The flagellar basal-body rod protein FlgC from Legionellales posed a problem of mixed surface chemistry. Its largely helical binding site set leucine, isoleucine and methionine beside polar and charged groups, and any partner had to cover that surface without paying too much to strip away its water.

The target sequence was: MSAPIKSLEQVLTNAASGLSAQSIRMNTIASNLANAGSVGSTEESTYHTKYPVFSEVKQGLAGMGQDDQPVGGVRVSSVKDSQKPLEKRYEPSHPLADKDGYVYMTDVNPISEMTNMISASKEYQANVEIMNTTKNLIMQTLSVINTK

The starting design, a 93-residue minibinder, was: SLEEELEQLVIILVALMFGIEFPFKVLAKGESLEEIIKELKEKAKKEYKEYGFELLDLEVEKTGEDEYRATFIVKLKKGKIVERKEDIFVPLN

Computed backbone of the complex, before any changes:
């Protein structure tokens, strides 16, 4: 495969990894928001804010003028629970209250999650535009080749 | 040849778009897995046809706890049949 075509393939691969990562991030945020009022009887059984863990993809095609990390983009390696200690609320009449009368409250911050959703959506849209631009370029080039 | 290289990019592009949309729709939980695959297969078929190709088959298999593999069998303009596999991560937690 020629160097220009390898570069274009790398652009597509990087954009796809970004889109995949942002899709997972947006789903994680949506799950957090859906559980923002959650309580439980133990810290382990109560919803903790979830976050994706990103890792770099091994180097594919190098040299697209990227910063210190020119490799093949990012992927989500796992989705993990926050380790932040949960706050307790005294509510002994609650069906989920523990023997001391407390319920554990989720650590989800709905305002933070909404802000993160807006950020993730903007990054997703930017990557979709890259894919569409690349698609149009390929179509135009094939049209030229076919009219030779 | 340049034409063959560009045809490979079209194969890759359509498969990558499938790999982006599949996790998004699965995680949205609005449709069954079967319905999602059917919808996205029809979209990929239309996309390949736009370039003069024919999608002969698309199979999606679960390859791990959060992993899927989509296998595309595509007939190119001049009749050559190629296979493209796309690995897809869908974290269900």
């Amino acid at each position: 495969m020629s160097a220009p075509i390898k570069s274009l393939e790398q652009v597509l691969t990087n954009a796809a990894s970004g889109l995949s990562a942002q899709s997972i991030r947006m789903n994680t945020i949506a799950s957090n928001l859906a559980n923002a009022g959650s309580v439980g009887s133990t810290e382990e059984s109560t919803y903790h804010t979830k976050y994706p863990v990103f890792s770099e993809v091994k180097q594919g095609l190098a040299g697209m003028g990227q910063d210190d990390q020119p490799v093949g983009g990012v992927r989500v390696s796992s989705v993990k629970d926050s380790q932040k200690p949960l706050e307790k609320r005294y509510e002994p009449s609650h069906p989920l209250a523990d023997k001391d009368g407390y319920v554990y409250m989720t650590d989800v911050n709905p305002i933070s999650e909404m802000t993160n959703m807006i950020s993730a959506s903007k990054e997703y849209q930017a990557n979709v535009e890259i894919m569409n631009t690349t698609k149009n370029l390929i179509m135009q080039t094939l049209s030229v080749i076919n009219t030779k | 040849s340049l034409e063959e290289e560009l045809e490979q990019l079209v194969i890759i592009l359509v498969a990558l778009m499938f790999g982006i949309e599949f996790p998004f729709k699965v995680l949205a939980k609005g449709e069954s897995l079967e319905e999602i695959i059917k919808e996205l297969k029809e979209k990929a078929k239309k996309e390949y046809k736009e370039y003069g190709f024919e999608l002969l088959d698309l199979e999606v298999e679960k390859t791990g706890e959060d992993e899927y593999r989509a296998t595309f069998i595509v007939k190119l303009k001049k009749g050559k049949i190629v296979e493209r596999k796309e690995d897809i991560f869908v974290p269900l937690n």

None of these binders was made or assayed; all structures and binding effects were computed. Each candidate was built on the current lead, the best design up to that point, and compared with it.

## Candidate 1: L6R

Binder L6, in helix 1, lay against target T141 and L142. The predicted verdict on L6R was an impaired binder, and the starting design was retained. The candidate had no reliable bound arrangement, probably because a charged guanidinium group was costly to bury against this largely nonpolar patch.

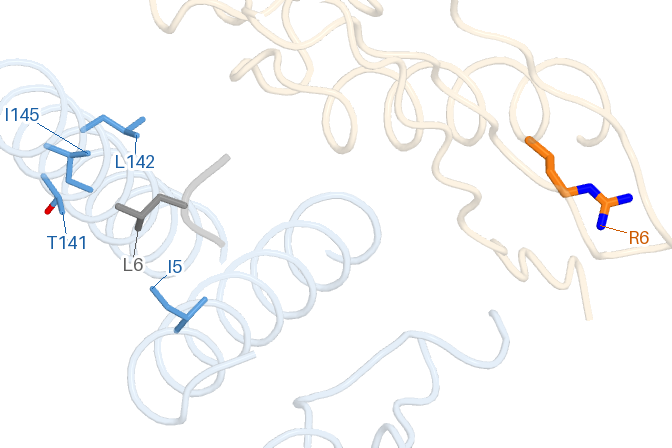
L6R laid onto the earlier design's pose near target I5, T141, L142 and I145, with the old side chain gray, the new one orange and target residues blue. These views use one predicted model apiece and draw its polar contacts as dashes; the text counts only contacts that most of the models share.

## Candidate 2: L9R

One helical turn along, binder L9 nestled among target I5, L8, E9 and I138. Predicted affinity after L9R stood below that of the current lead, and the mutation was dropped. The binder could not be placed with confidence. Arginine might in principle have paired with target E9, but the loss of hydrophobic packing apparently mattered more.

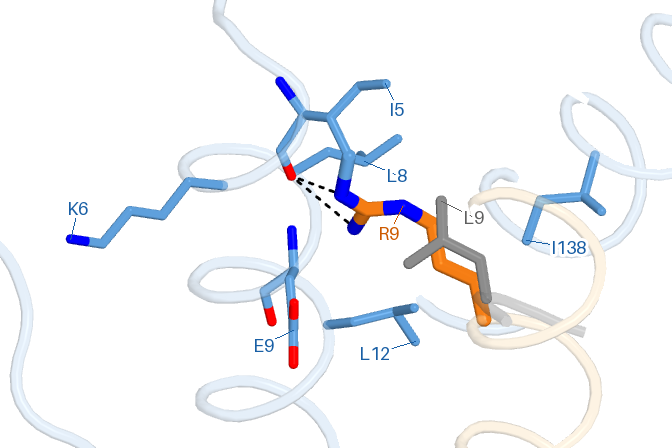
L9R beside target I5, L8, E9, L12 and I138.

## Candidate 3: A28S

Binder A28, far along helix 1, had no persistent contact with the target. Computed affinity following A28S turned out higher, and this candidate became the current lead. The serine grazed target N27, while binder P91 gained contact with target V76. A small hydroxyl may have suited the neighboring amide, although so light a touch did not fully explain the gain.

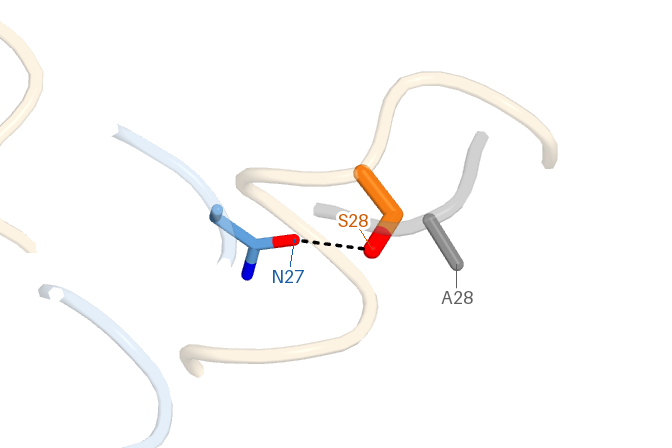
A28S beside target N27.

## Candidate 4: P23I/K77Q

Binder P23 in helix 1 only brushed target S20, as the loop residue K77 did target N146. P23I/K77Q strengthened predicted binding, and both mutations were carried forward.

I23 rested against target I24, whereas Q77 remained at the fringe of N146. Binder L27 gained a backbone hydrogen bond to target N27, although binder F24 and P91 lost their packing with target S23 and V76, respectively. Replacing proline plausibly relaxed the helix and added nonpolar contact, but neither mutation was examined alone.

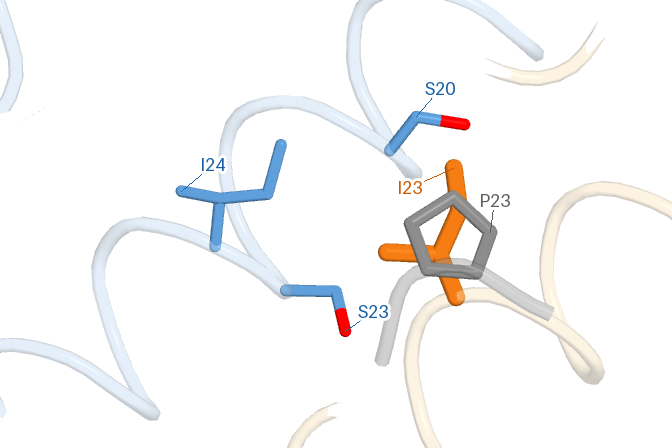
P23I beside target S20, S23 and I24.

## Candidate 5: L16T/P91I

Binder L16 in helix 1 covered target L12 and A16, and the loop residue P91 met target I24 and V79. In terms of modelled binding, L16T/P91I was a step backward, and the pair was discarded.

T16 reached only A16, and I91 merely skimmed V76 and V79. Binder L27 gained contact with target S23 but lost its hydrogen bond, and binder I23 parted from target I24. Either the shorter, more polar threonine or a loop loosened by losing proline could have been responsible.

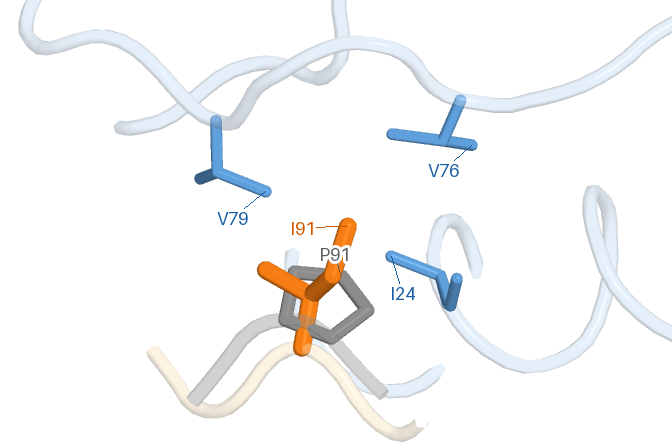
P91I beside target I24, V76 and V79.

## Candidate 6: L2F/L27Y

Toward opposite ends of helix 1, binder L2 touched target I145, and L27 lay against target I24 and N27, with a backbone hydrogen bond to the latter. For L2F/L27Y, the computed verdict was a severely impaired binder, and neither mutation was kept. No dependable complex emerged. One or both aromatic rings may have been too bulky, but this candidate could not separate their effects.

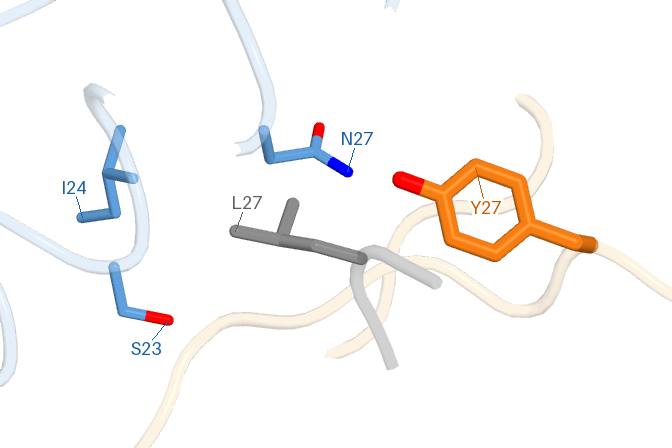
L27Y laid onto the earlier design's pose near target S23, I24 and N27.

## Candidate 7: I12R/M17R

In the middle of helix 1, binder I12 leaned on target E9, and M17 lightly touched target M131. Expected affinity after I12R/M17R stood about level with that of the current lead, which was retained.

R12 kept its contact with E9, adding a salt bridge to it and a hydrogen bond to target T13. However, R17 brought positive charge close to target K135, and binder Q8 lost contact with target M1. Attraction and repulsion may have cancelled.

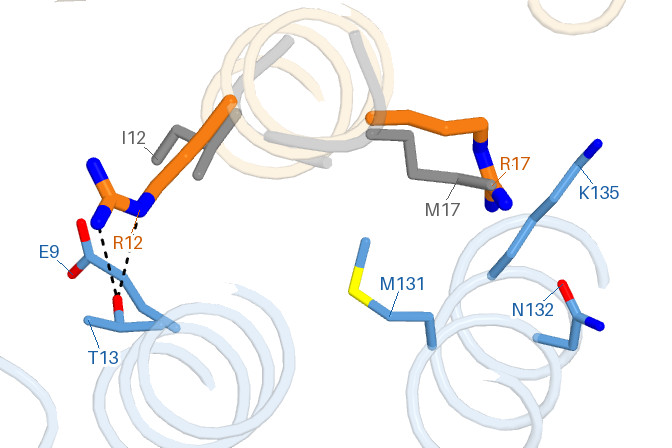
I12R/M17R beside target E9, T13, M131 and K135.

## Candidate 8: E5M

Binder E5 in helix 1 sat against target M1, S2 and I5, hydrogen bonding to the backbone and side chain of S2. Predicted affinity following E5M turned out lower, so glutamate stayed. Methionine contacted only I5, and binder Q8 separated from target M1. A nonpolar side chain seemed a poor match for the polar groups at the target's amino terminus.

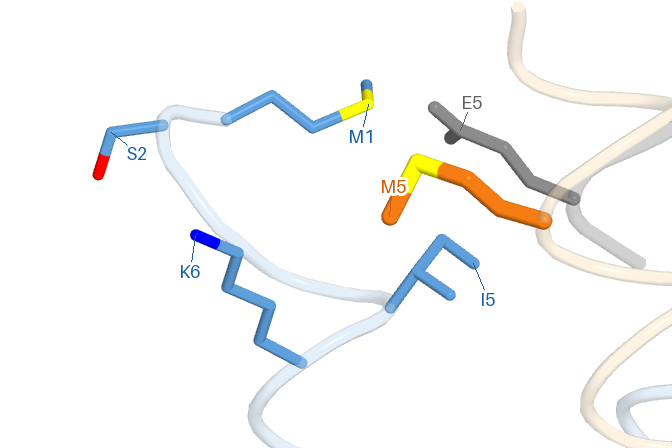
E5M beside target M1, S2, I5 and K6.

## Candidate 9: L6I/F89W

Binder L6 contacted target T141 and L142, while F89 in strand 3 rested on target V76 and S77. L6I/F89W left predicted binding essentially unchanged and was not adopted. I6 preserved leucine's contacts, and W89 kept phenylalanine's while extending to target S78. Unless opposing effects cancelled, both positions appeared to tolerate a chemically similar replacement.

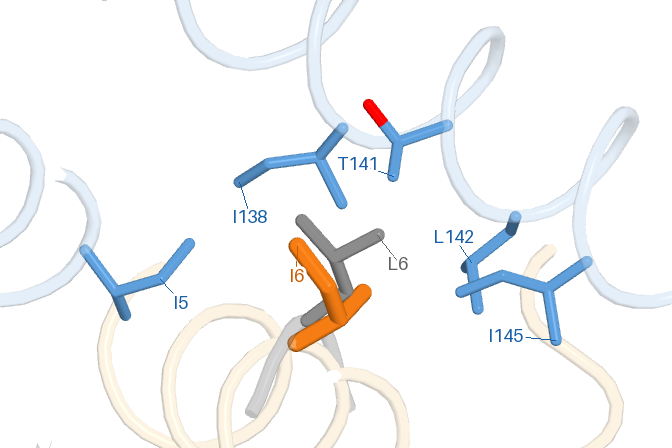
L6I beside target I5, I138, T141, L142 and I145.

## Candidate 10: V10L

Binder V10 in helix 1 scarcely reached target I138 and L142. In terms of predicted binding, V10L was a large improvement, and this candidate became the current lead.

L10 settled against target I138 and M139, and binder L6 also gained contact with I138. Leucine's extra carbon probably closed a gap in the hydrophobic interface. Its greater preference for helices, compared with beta-branched valine, may also have helped.

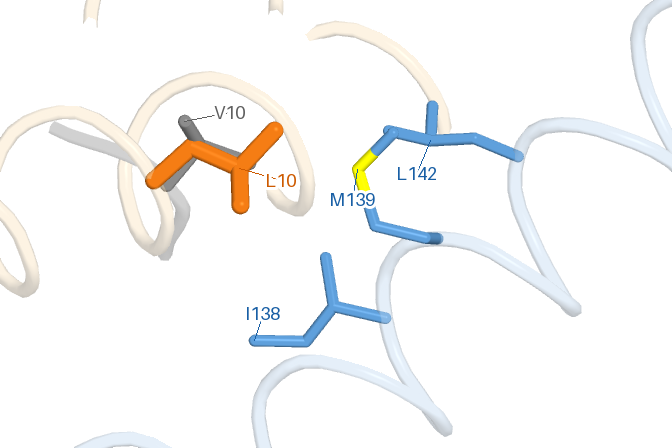
V10L beside target I138, M139 and L142.

## Candidate 11: Y51I

Binder Y51 reached from helix 2 to target M139. The modelled verdict on Y51I was a weaker binder, and tyrosine was retained. Isoleucine still met M139; elsewhere, binder E7 gained contact with target L142 and binder L13 lost target M131. The broad ring may have covered the methionine better, but the contacts gave no clear explanation.

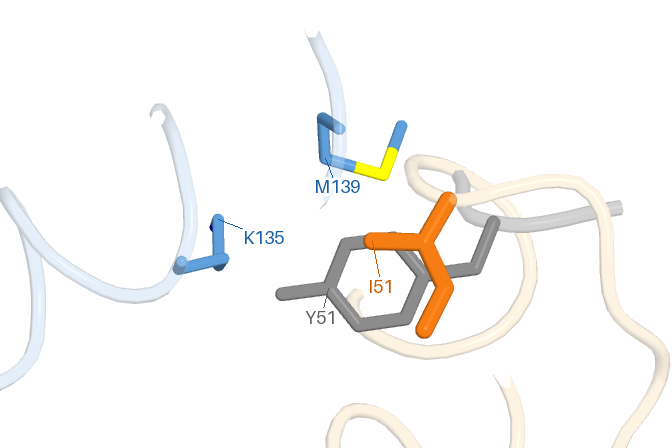
Y51I beside target K135 and M139.

## Candidate 12: E5D

E5D shortened the binder glutamate that touched target M1, S2 and I5 and hydrogen bonded to S2. Computed affinity stood roughly level with that of the current lead, which remained in place.

Aspartate kept M1 and I5 but lost the bonds to S2, and binder L13 lost target M131. Methionine had also lacked those bonds, so the comparison, although made on different leads, suggested that charge or polarity mattered more here than the particular hydrogen bonds.

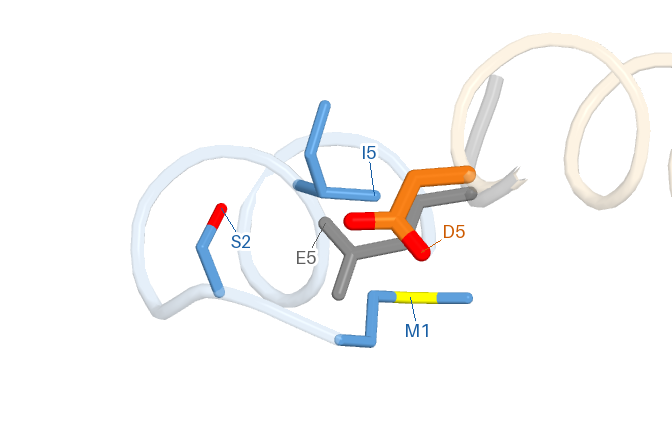
E5D beside target M1, S2 and I5.

## Candidate 13: E3H

Binder E3, early in helix 1, made only glancing contact with target L142, I145 and N146. Predicted affinity following E3H turned out about the same, and the mutation was set aside.

Histidine lay against L142 and I145 and hydrogen bonded to N146. Binder Q77 also bonded to N146 and binder Y51 reached target K135, while binder L13 lost target M131. The added contacts did not explain the flat result, though the cost of desolvation may have offset them.

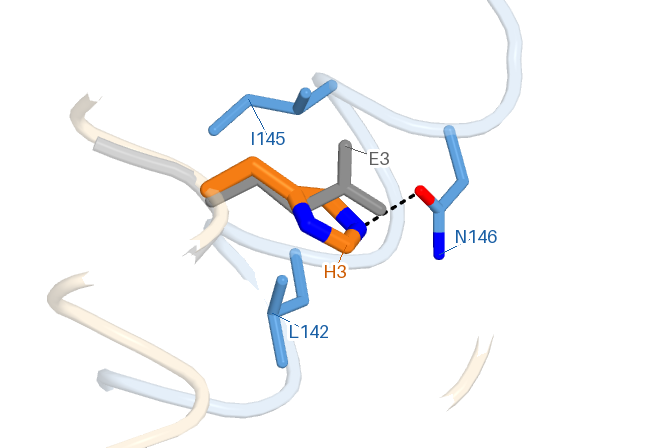
E3H beside target L142, I145 and N146.

## Candidate 14: L27Y

Here L27Y alone replaced the binder leucine lying against target I24 and N27. It greatly weakened predicted binding, and leucine stayed. No trustworthy bound structure was obtained. Tyrosine was thus damaging in the model without L2F, probably because its rigid ring could not fit against the target helix. The effect of L2F itself remained unknown.

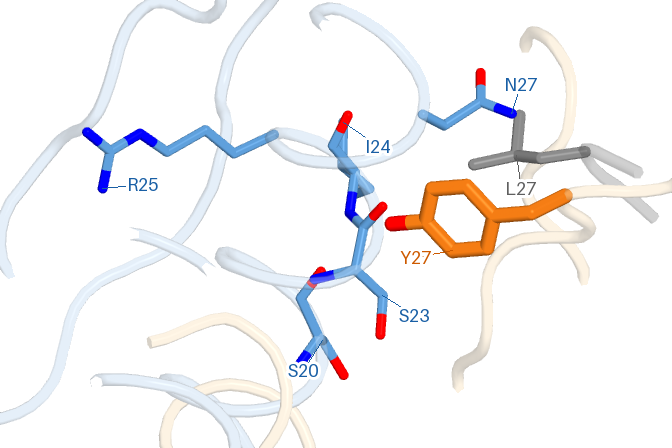
L27Y laid onto the earlier design's pose near target S20, S23, I24, R25 and N27.

## Candidate 15: F24Q

Binder F24 in helix 1 had no lasting target contact in the current lead. In terms of computed binding, F24Q was an improvement, and it was kept. Glutamine hydrogen bonded to target S23 and Y124. Its amide, both a donor and an acceptor, probably suited these hydroxyl groups better than a phenyl ring had.

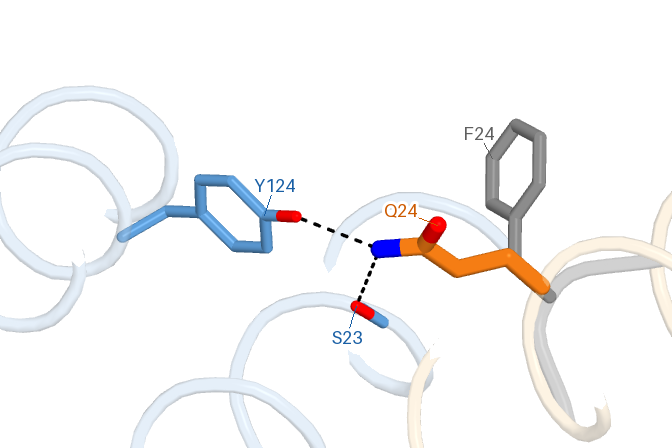
F24Q beside target S23 and Y124.

## The final design and the target's preferences

The best design was candidate 15, which carried V10L/P23I/F24Q/A28S/K77Q and was predicted to bind far better than the start, with a confidently modelled interface.

Its sequence was: SLEEELEQLLIILVALMFGIEFIQKVLSKGESLEEIIKELKEKAKKEYKEYGFELLDLEVEKTGEDEYRATFIVKLQKGKIVERKEDIFVPLN

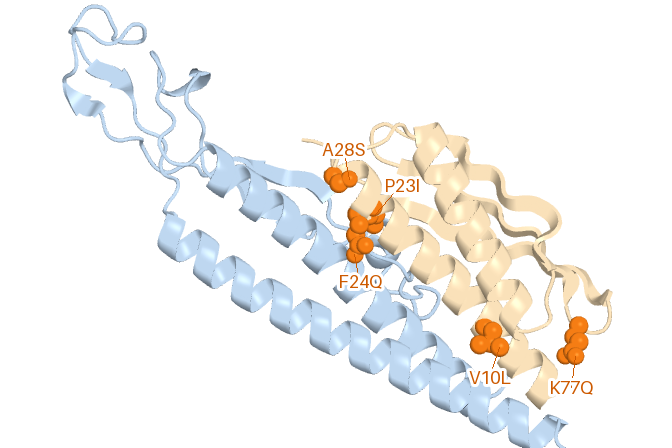
The whole final complex, with the target pale blue, the binder pale orange and side chains that differ from the start as orange spheres.

The predictions favored a long aliphatic face on binder helix 1. L2, L6, L9 and L10 covered the patch around target I5, I138 and L142; I12, L13, L16, M17 and I20 continued the stripe; and I23 and L27 met target I24. Binder Y51, F89 and P91 supported the flanks. Size mattered, with leucine much preferred to valine at binder position 10 and to tyrosine at 27, and tyrosine preferred to isoleucine at 51. Beside polar target groups, the predictions favored polar binder residues: an acid at 5, glutamine at 24 and serine at 28.

They disfavored arginine at binder positions 6 and 9, methionine at 5, the L16T/P91I pair and especially tyrosine at 27. Extra contacts at the rim did not reliably help, and the clearest predicted gain came from extending a nonpolar side chain toward target I138 and M139.